# Designing a nanobody against a peroxiredoxin

The target is a peroxiredoxin from Methylacidiphilum: MIKILTFILTVSRQSSRYQQFLEKLFFYHNQGYQIYIFCLDEGVKEIESLATLAEGVHVLGCAYANQARSLPVIEKATYGGLGLLADLIFGSDLIMAF

The starting nanobody, numbered sequentially like the target: QVQLQESGGGLEQAGDSLRLSCAASGLTARHYQTGWFRQAPGKEREFVAYIISDADVTYYTNSVKGRFTISRDNAKNTVYLQMNSLKPEDTAVYYCARKDFTRSGRRITLYDYWGQGTQVTVSS

Predicted starting complex, target first:
Amino acid sequence: MIKILTFILTVSRQSSRYQQFLEKLFFYHNQGYQIYIFCLDEGVKEIESLATLAEGVHVLGCAYANQARSLPVIEKATYGGLGLLADLIFGSDLIMAF
Amino acid sequence: QVQLQESGGGLEQAGDSLRLSCAASGLTARHYQTGWFRQAPGKEREFVAYIISDADVTYYTNSVKGRFTISRDNAKNTVYLQMNSLKPEDTAVYYCARKDFTRSGRRITLYDYWGQGTQVTVSS
């Protein structure tokens, strides 16, 4: 049974918490988890770099936060609202927020 | 399995209008985004417009703002791109793209669907 880990990412790489996020991401990805990253607030700034990171890493973003920051729409990313996040959380085996 | 069918492409003169349609079949996803990308000869595919189902939000690339309008008709499961004030630089193959996110219990499914594309050509 493949386990699902969802990250809720609220910070950009300018935050010290971003390095902690990356360490957990790579650790669990190497353990065979299917990874989802839902980017909120400042985390939407990282969608582009995260969207091409690795197989089995799926990047999603808050549509409103992305639009409010005039950020580009990334072809490989999925955009939605809090309803999408809620379903992602309920579908996951493990949740981590940064 | 979802299929997307674009229609409405063609040859137009600069300043004219054109409406593209993207009809989706077999869809039951609660969360989805539908939009348009375009690819001109010798260029990378670029984003044009999106509409997001659960946020009622639209996005446009800067070069089309004020000229293009994306909309949807949920009863027909169809998304439209109204293209006004067409310019030669709008010439491209326009692709409809849809991303569906579904959950059933502890199963998450994310699907990407693309249409085959419809040619829009704008002569000066």
């Amino acid at each position: 049974m493949i386990k699902i880990l969802t990250f809720i990412l609220t910070v950009s790489r300018q935050s010290s918490r971003y390095q902690q996020f990356l360490e957990k991401l790579f650790f669990y990805h190497n353990q065979g988890y299917q990874i989802y990253i839902f980017c909120l607030d400042e985390g939407v700034k990282e969608i582009e770099s995260l969207a091409t990171l690795a197989e089995g890493v799926h990047v999603l973003g808050c549509a409103y936060a992305n639009q409010a920051r005039s950020l580009p729409v990334i072809e490989k990313a999925t955009y939605g609202g809090l309803g999408l996040l809620a379903d992602l959380i309920f579908g996951s085996d493990l949740i981590m927020a940064f | 399995q979802v299929q997307l069918q674009e229609s409405g492409g063609g040859l137009e003169q600069a300043g004219d209008s054109l409406r593209l349609s993207c009809a989706a079949s077999g869809l039951t996803a609660r969360h989805y985004q539908t939009g348009w990308f375009r690819q001109a000869p010798g260029k990378e595919r670029e984003f044009v417009a999106y509409i997001i189902s659960d946020a009622d939000v639209t996005y446009y690339t800067n070069s089309v703002k004020g000229r293009f309008t994306i909309s949807r008709d949920n009863a027909k499961n169809t998304v439209y791109l109204q293209m006004n004030s067409l310019k030669p630089e709008d010439t491209a193959v326009y692709y409809c793209a849809r991303k569906d996110f579904t959950r059933s219990g502890r199963r998450i499914t994310l699907y990407d669907y693309w249409g085959q594309g419809t040619q829009v050509t704008v002569s000066s």

Every structure and binding effect here is computed rather than measured.

## The three CDR loops

The first candidate changes I to L at position 52 and A to G at 55, both in CDR2. I52 rests against target A63 and Y79, while A55 has no regular partner. The modelled interaction gets stronger, making this the incumbent. L52 lies against target Y79 and G80, and binder Y50 also reaches Y79. Leucine's shape may fit better, though glycine could contribute.

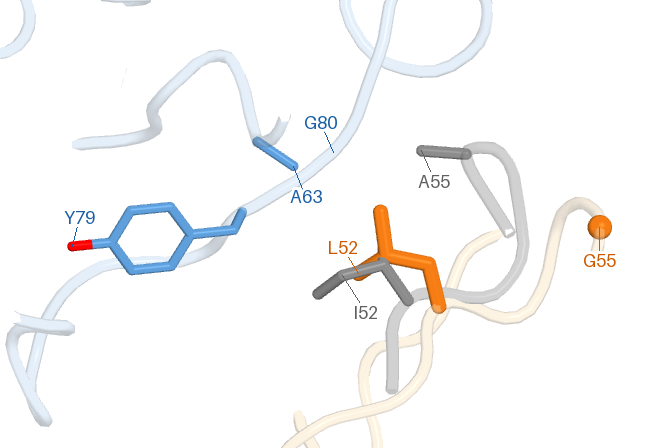
I to L at 52 and A to G at 55 near target A63, Y79 and G80, with old side chains gray, new ones orange and target residues blue. Throughout, dashed lines are the polar contacts of just the one model drawn; some don't hold up in repeat predictions, and the text doesn't count them.

In CDR3, the next candidate changes F to P at 101 and G to Q at 105. F101 sits against target L84, D87 and L88; G105 grazes F90 and G91. The modelled interaction becomes much weaker, and no reliable pose emerges. Proline probably sacrifices hydrophobic contact and constrains the loop, but neither edit is isolated.

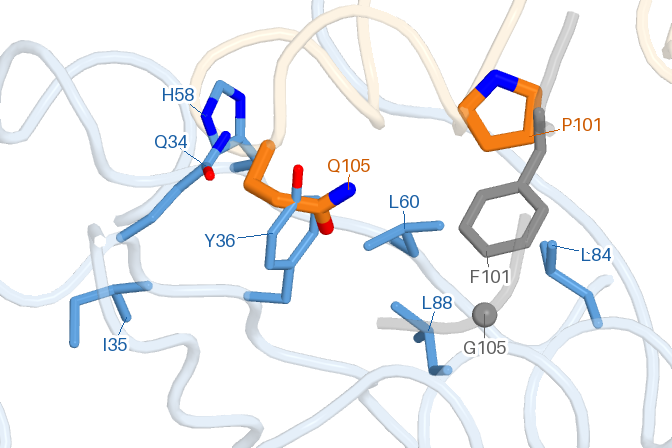
F to P at 101 and G to Q at 105, overlaid on the earlier pose near target L60, L84 and L88.

Next come R to N at 30 and T to S at 102. Neither holds a lasting contact in the incumbent, although R30 originally paired with target D87. The modelled interaction strengthens, and both edits are kept. N30 only brushes D87, and binder L110 shifts from target Y36 and H58 to T78, which leaves the gain unexplained.

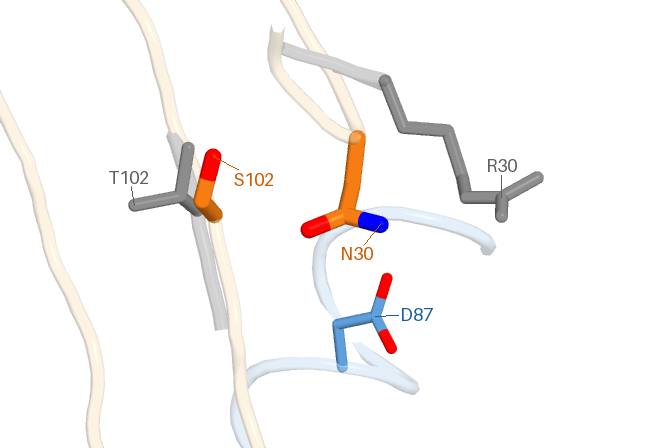
R to N at 30 and T to S at 102, with target D87.

## CDR1 and the target around Y79 and D87

This candidate changes N to S at 30 and Q to L at 33. N30 brushes target D87; Q33 touches Y79 and hydrogen-bonds to its backbone. A much weaker modelled interaction results, without a dependable pose. Leucine cannot make that bond, but the paired edits leave the cause open.

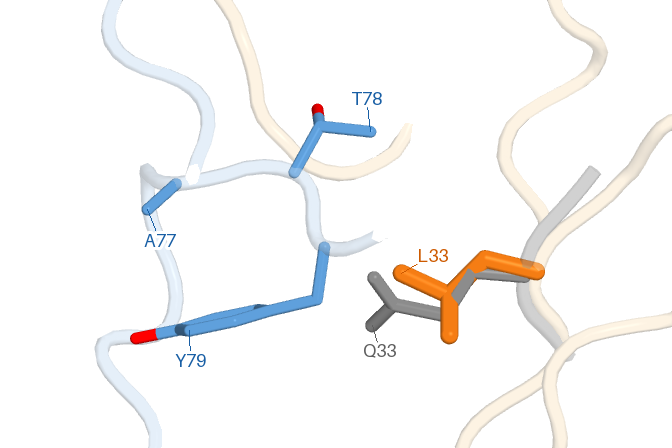
Q to L at 33, overlaid on the earlier pose beside target A77, T78 and Y79.

N to S at 30 returns, with V to K at 57 and T to V at 109. N30 and V57 lightly touch target D87 and Q67 respectively; T109 has no partner. The modelled interaction weakens. S30 still brushes D87, but K57 leaves Q67, and binder T58 and Y59 lose hydrogen bonds to the target, suggesting a disturbed CDR2.

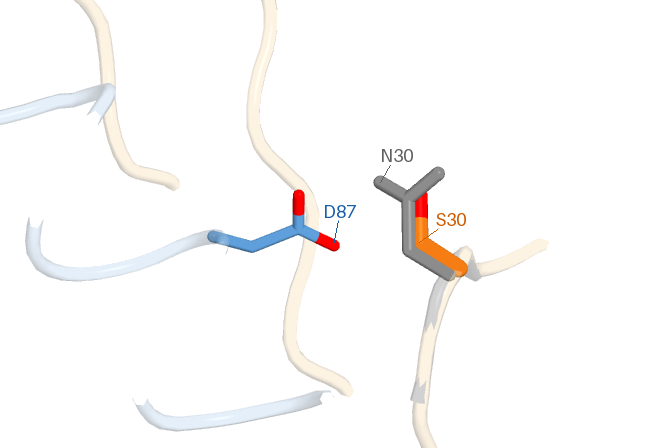
N to S at 30, beside target D87.

Now Q to L at 33 accompanies S to L at 104. Q33 bonds to the backbone of target Y79, while S104 makes no persistent contact. The modelled interaction gets far weaker, with the binder's placement uncertain. Two such results suggest that L33 is poorly tolerated in this incumbent, though not necessarily in other surroundings.

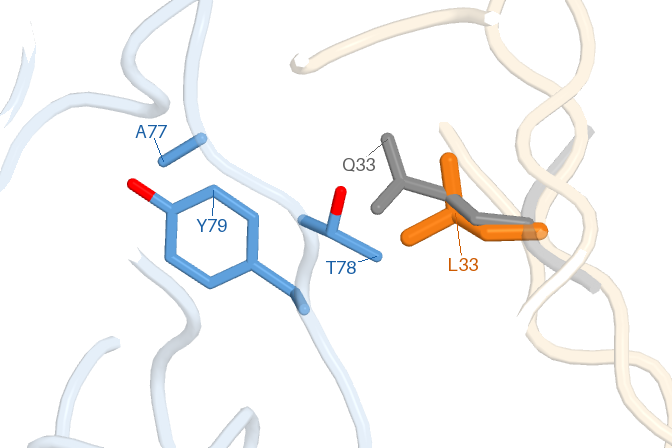
Q to L at 33, superimposed on the earlier pose near target T78 and Y79.

## CDR2 and the charged contacts of CDR3

The following edits are V to I at 57, S to L at 104 and Y to R at 111. Only V57 touches the target, faintly, at Q67. The modelled interaction is essentially unchanged, so the incumbent stays. I57 reaches target Y64, and binder L110 regains Y36 and H58. Extra contacts need not bring a predicted gain.

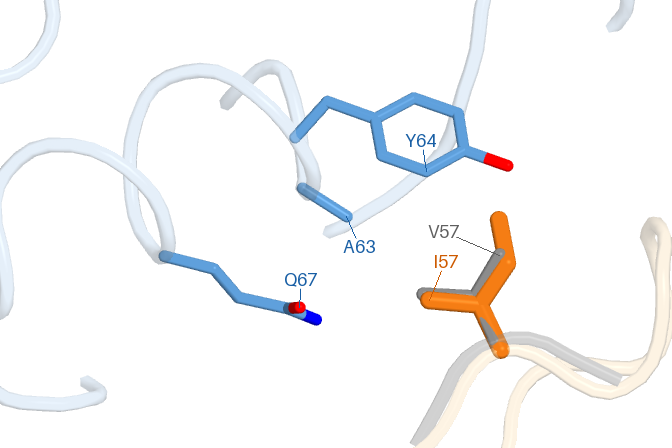
V to I at 57, with target A63, Y64 and Q67.

Another candidate combines L to P at 52, V to I at 57 and T to V at 109. L52 lies against target Y79 and G80, V57 skims Q67, and T109 is unengaged. The modelled interaction weakens sharply. I57 meets target A63 and Y64, but P52 only grazes the surface, plausibly because proline is short and distorts the backbone.

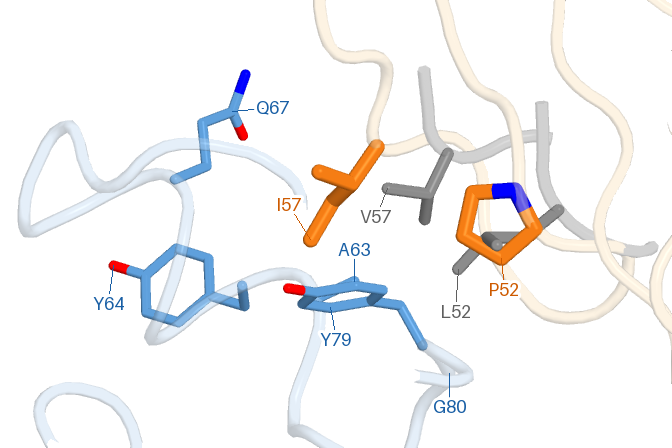
L to P at 52 and V to I at 57, near target A63, Y64, Y79 and G80.

Consider Y to R at 50 with R to Q at 106. Y50 contacts target V73 and Y79; R106 hydrogen-bonds to the S92 backbone. The modelled interaction is far weaker, and the pose is unresolved. A charge replacing a ring on this largely nonpolar patch may be costly, as may shortening residue 106.

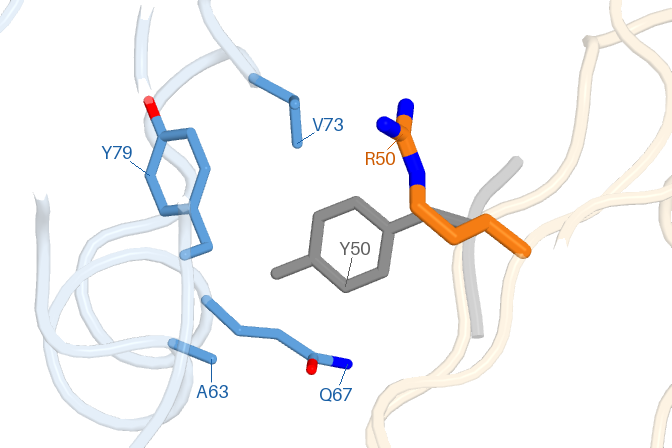
Y to R at 50, overlaid on the earlier pose near target V73 and Y79.

Two acids enter next: Q to E at 33 and R to E at 103. Q33 bonds to target Y79; R103 forms a salt bridge with D87 and lies along F90 and G91. The modelled interaction gets much weaker. E33 keeps its hydrogen bond, but E103 loses D87, so repulsion between like charges is a likely contributor.

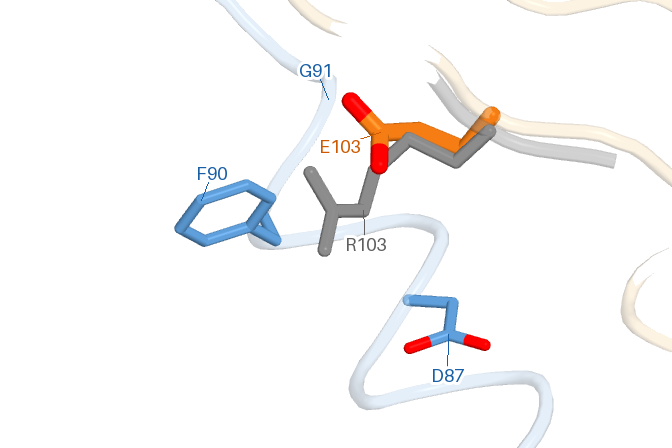
R to E at 103, with target D87, F90 and G91.

## The target's central strand and its flanks

This candidate changes Q to L at 33, T to M at 34 and Y to R at 111. Only Q33 engages the target, at Y79. The modelled interaction grows stronger, and all three edits enter the incumbent. L33 touches Y79 without the hydrogen bond, binder K99 gains a bond to target A77's backbone, and binder F101 reaches target L60. Given leucine's earlier results, M34 or R111 may help the loops accommodate it, but no edit is isolated.

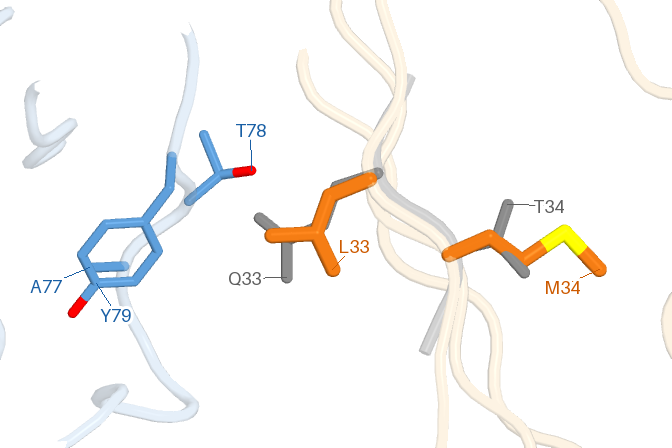
Q to L at 33 and T to M at 34, near target A77, T78 and Y79.

Next are Y to L at 59, K to H at 99 and R to K at 106. Y59 touches target Q67 and V73 and bonds to the L71 backbone. K99 bonds to the backbone of E75 and A77, and R106 pairs with D93. The modelled interaction weakens greatly. All those polar links vanish, although K106 bonds to target S92. The replacements probably lack the necessary reach or donor groups.

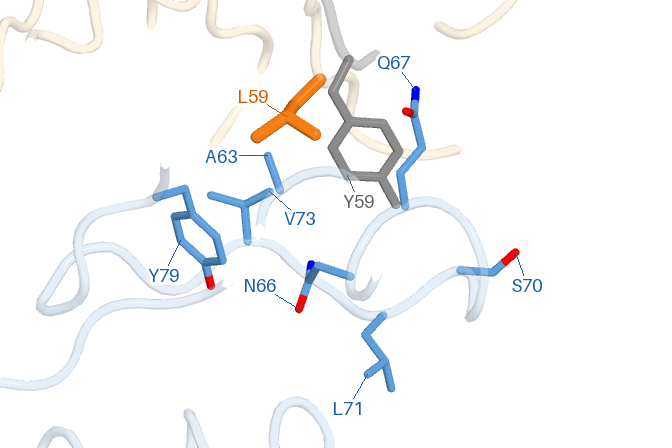
Y to L at 59, with target Q67, L71 and V73.

## The hydrophobic surface from G80 to L88

Three isoleucines follow: L to I at 52, V to I at 57 and F to I at 101. L52 contacts target G80, V57 skims Q67, and F101 spans L60, L84, D87 and L88. The modelled interaction gets weaker. I52 retains G80 and I57 remains peripheral, while I101 reaches only T78 and L84, suggesting that it cannot cover the ring's footprint.

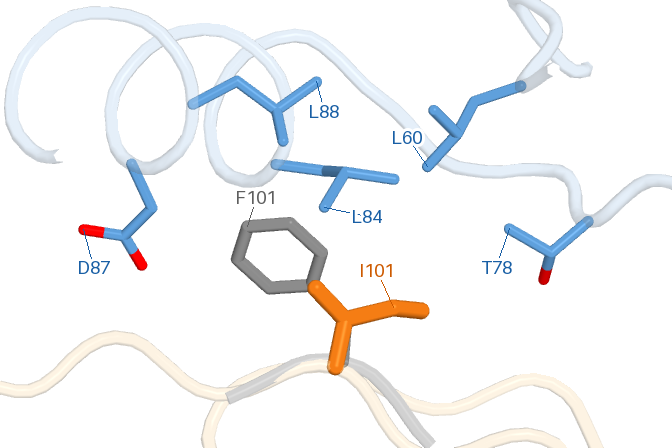
F to I at 101, among target L60, T78, L84, D87 and L88.

The next pair is Y to V at 50 and I to T at 108. Y50 touches target V73; I108 nestles among I4, Y36, L88 and G91. A far weaker modelled interaction follows. V50 loses contact and T108 keeps only Y36, so both sites probably need more nonpolar bulk.

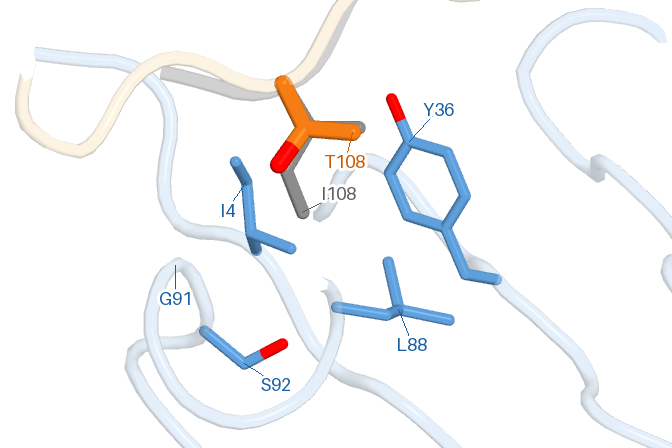
I to T at 108, with target I4, Y36, L88 and G91.

L to P at 52 now joins F to I at 101. L52 meets target G80, and F101 covers the patch around L84. The modelled interaction is much weaker. P52 makes only glancing contacts and I101 retains just L84. The loss exceeds that with the three isoleucines, suggesting an added cost from proline.

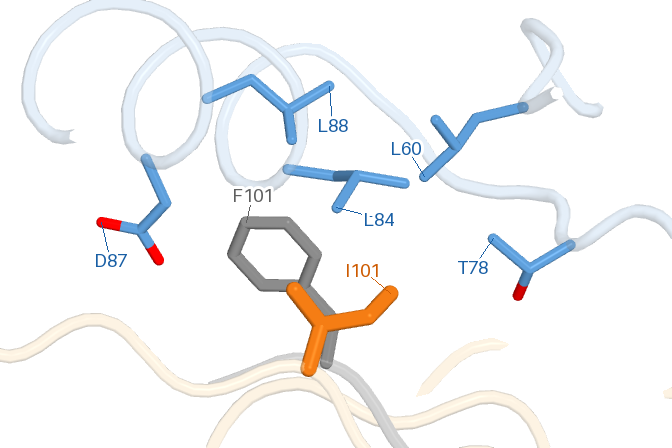
F to I at 101, near target L60, L84 and L88.

Another candidate changes L to W at 52 and R to N at 103. L52 touches target G80, while R103 engages D87, F90 and G91. The modelled interaction weakens steeply. W52 spreads onto Y79 and L84, but N103 keeps only a hydrogen bond to D87's backbone. The missing salt bridge likely matters, though tryptophan may also crowd its site.

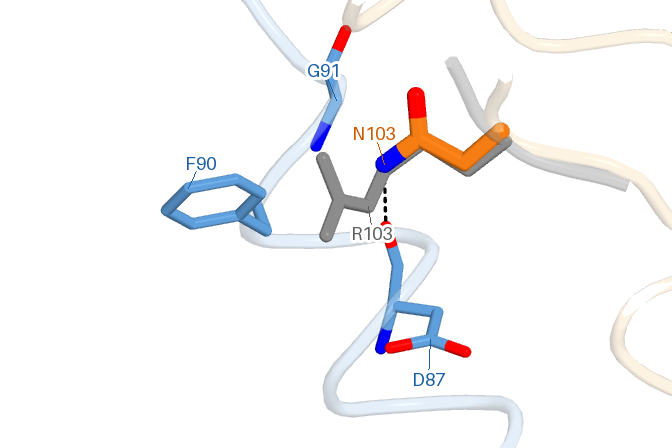
R to N at 103, beside target D87, F90 and G91.

Here the edits are Y to K at 59, F to L at 101 and I to T at 108. Y59 bonds to target L71, while F101 and I108 both contact L88 and nearby hydrophobic residues. The modelled interaction gets far weaker. K59 loses that bond, L101 keeps only L84 and L88, and T108 merely brushes its neighbours. Reduced hydrophobic coverage is a plausible cause.

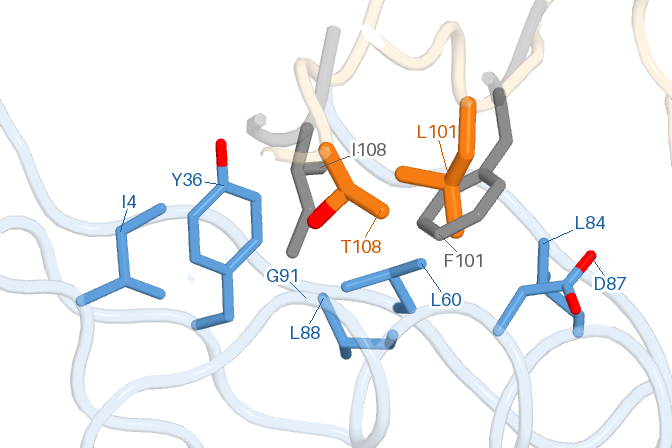
F to L at 101 and I to T at 108, near target Y36, L60, L84 and L88.

## What the target wants

The best design carries N30, L33, M34, L52, G55, S102 and R111. Its modelled interaction is much stronger than the start's, and its interface is confidently predicted.

Its sequence: QVQLQESGGGLEQAGDSLRLSCAASGLTANHYLMGWFRQAPGKEREFVAYILSDGDVTYYTNSVKGRFTISRDNAKNTVYLQMNSLKPEDTAVYYCARKDFSRSGRRITLRDYWGQGTQVTVSS

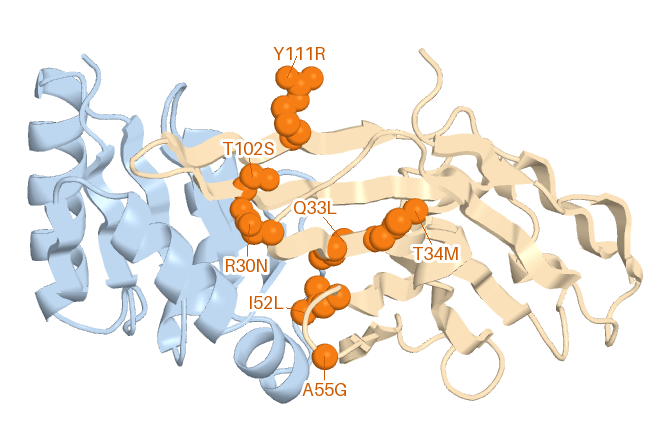
The final complex, with target pale blue, binder pale orange and changed side chains as orange spheres.

Although edits were always tested in groups, the predictions favor large hydrophobic side chains at binder positions 101 and 108: phenylalanine over target L60, L84 and L88, and isoleucine against I4, Y36 and L88. They favor arginines at 103 and 106 facing target D87 and D93, and lysine at 99 reaching the backbone of E75 and A77.

In CDR2, they favor tyrosines at 50 and 59 around target V73, and leucine at 52 beside G80. Leucine at 33 is favored only in the company of M34 and R111. Binder H31 at target D87, and framework F37, R45 and W114 at E75, also contribute contacts but go untested.

The predictions discourage proline at 52 or 101, smaller side chains at 50, 59, 101 or 108, and an acidic or neutral replacement for R103.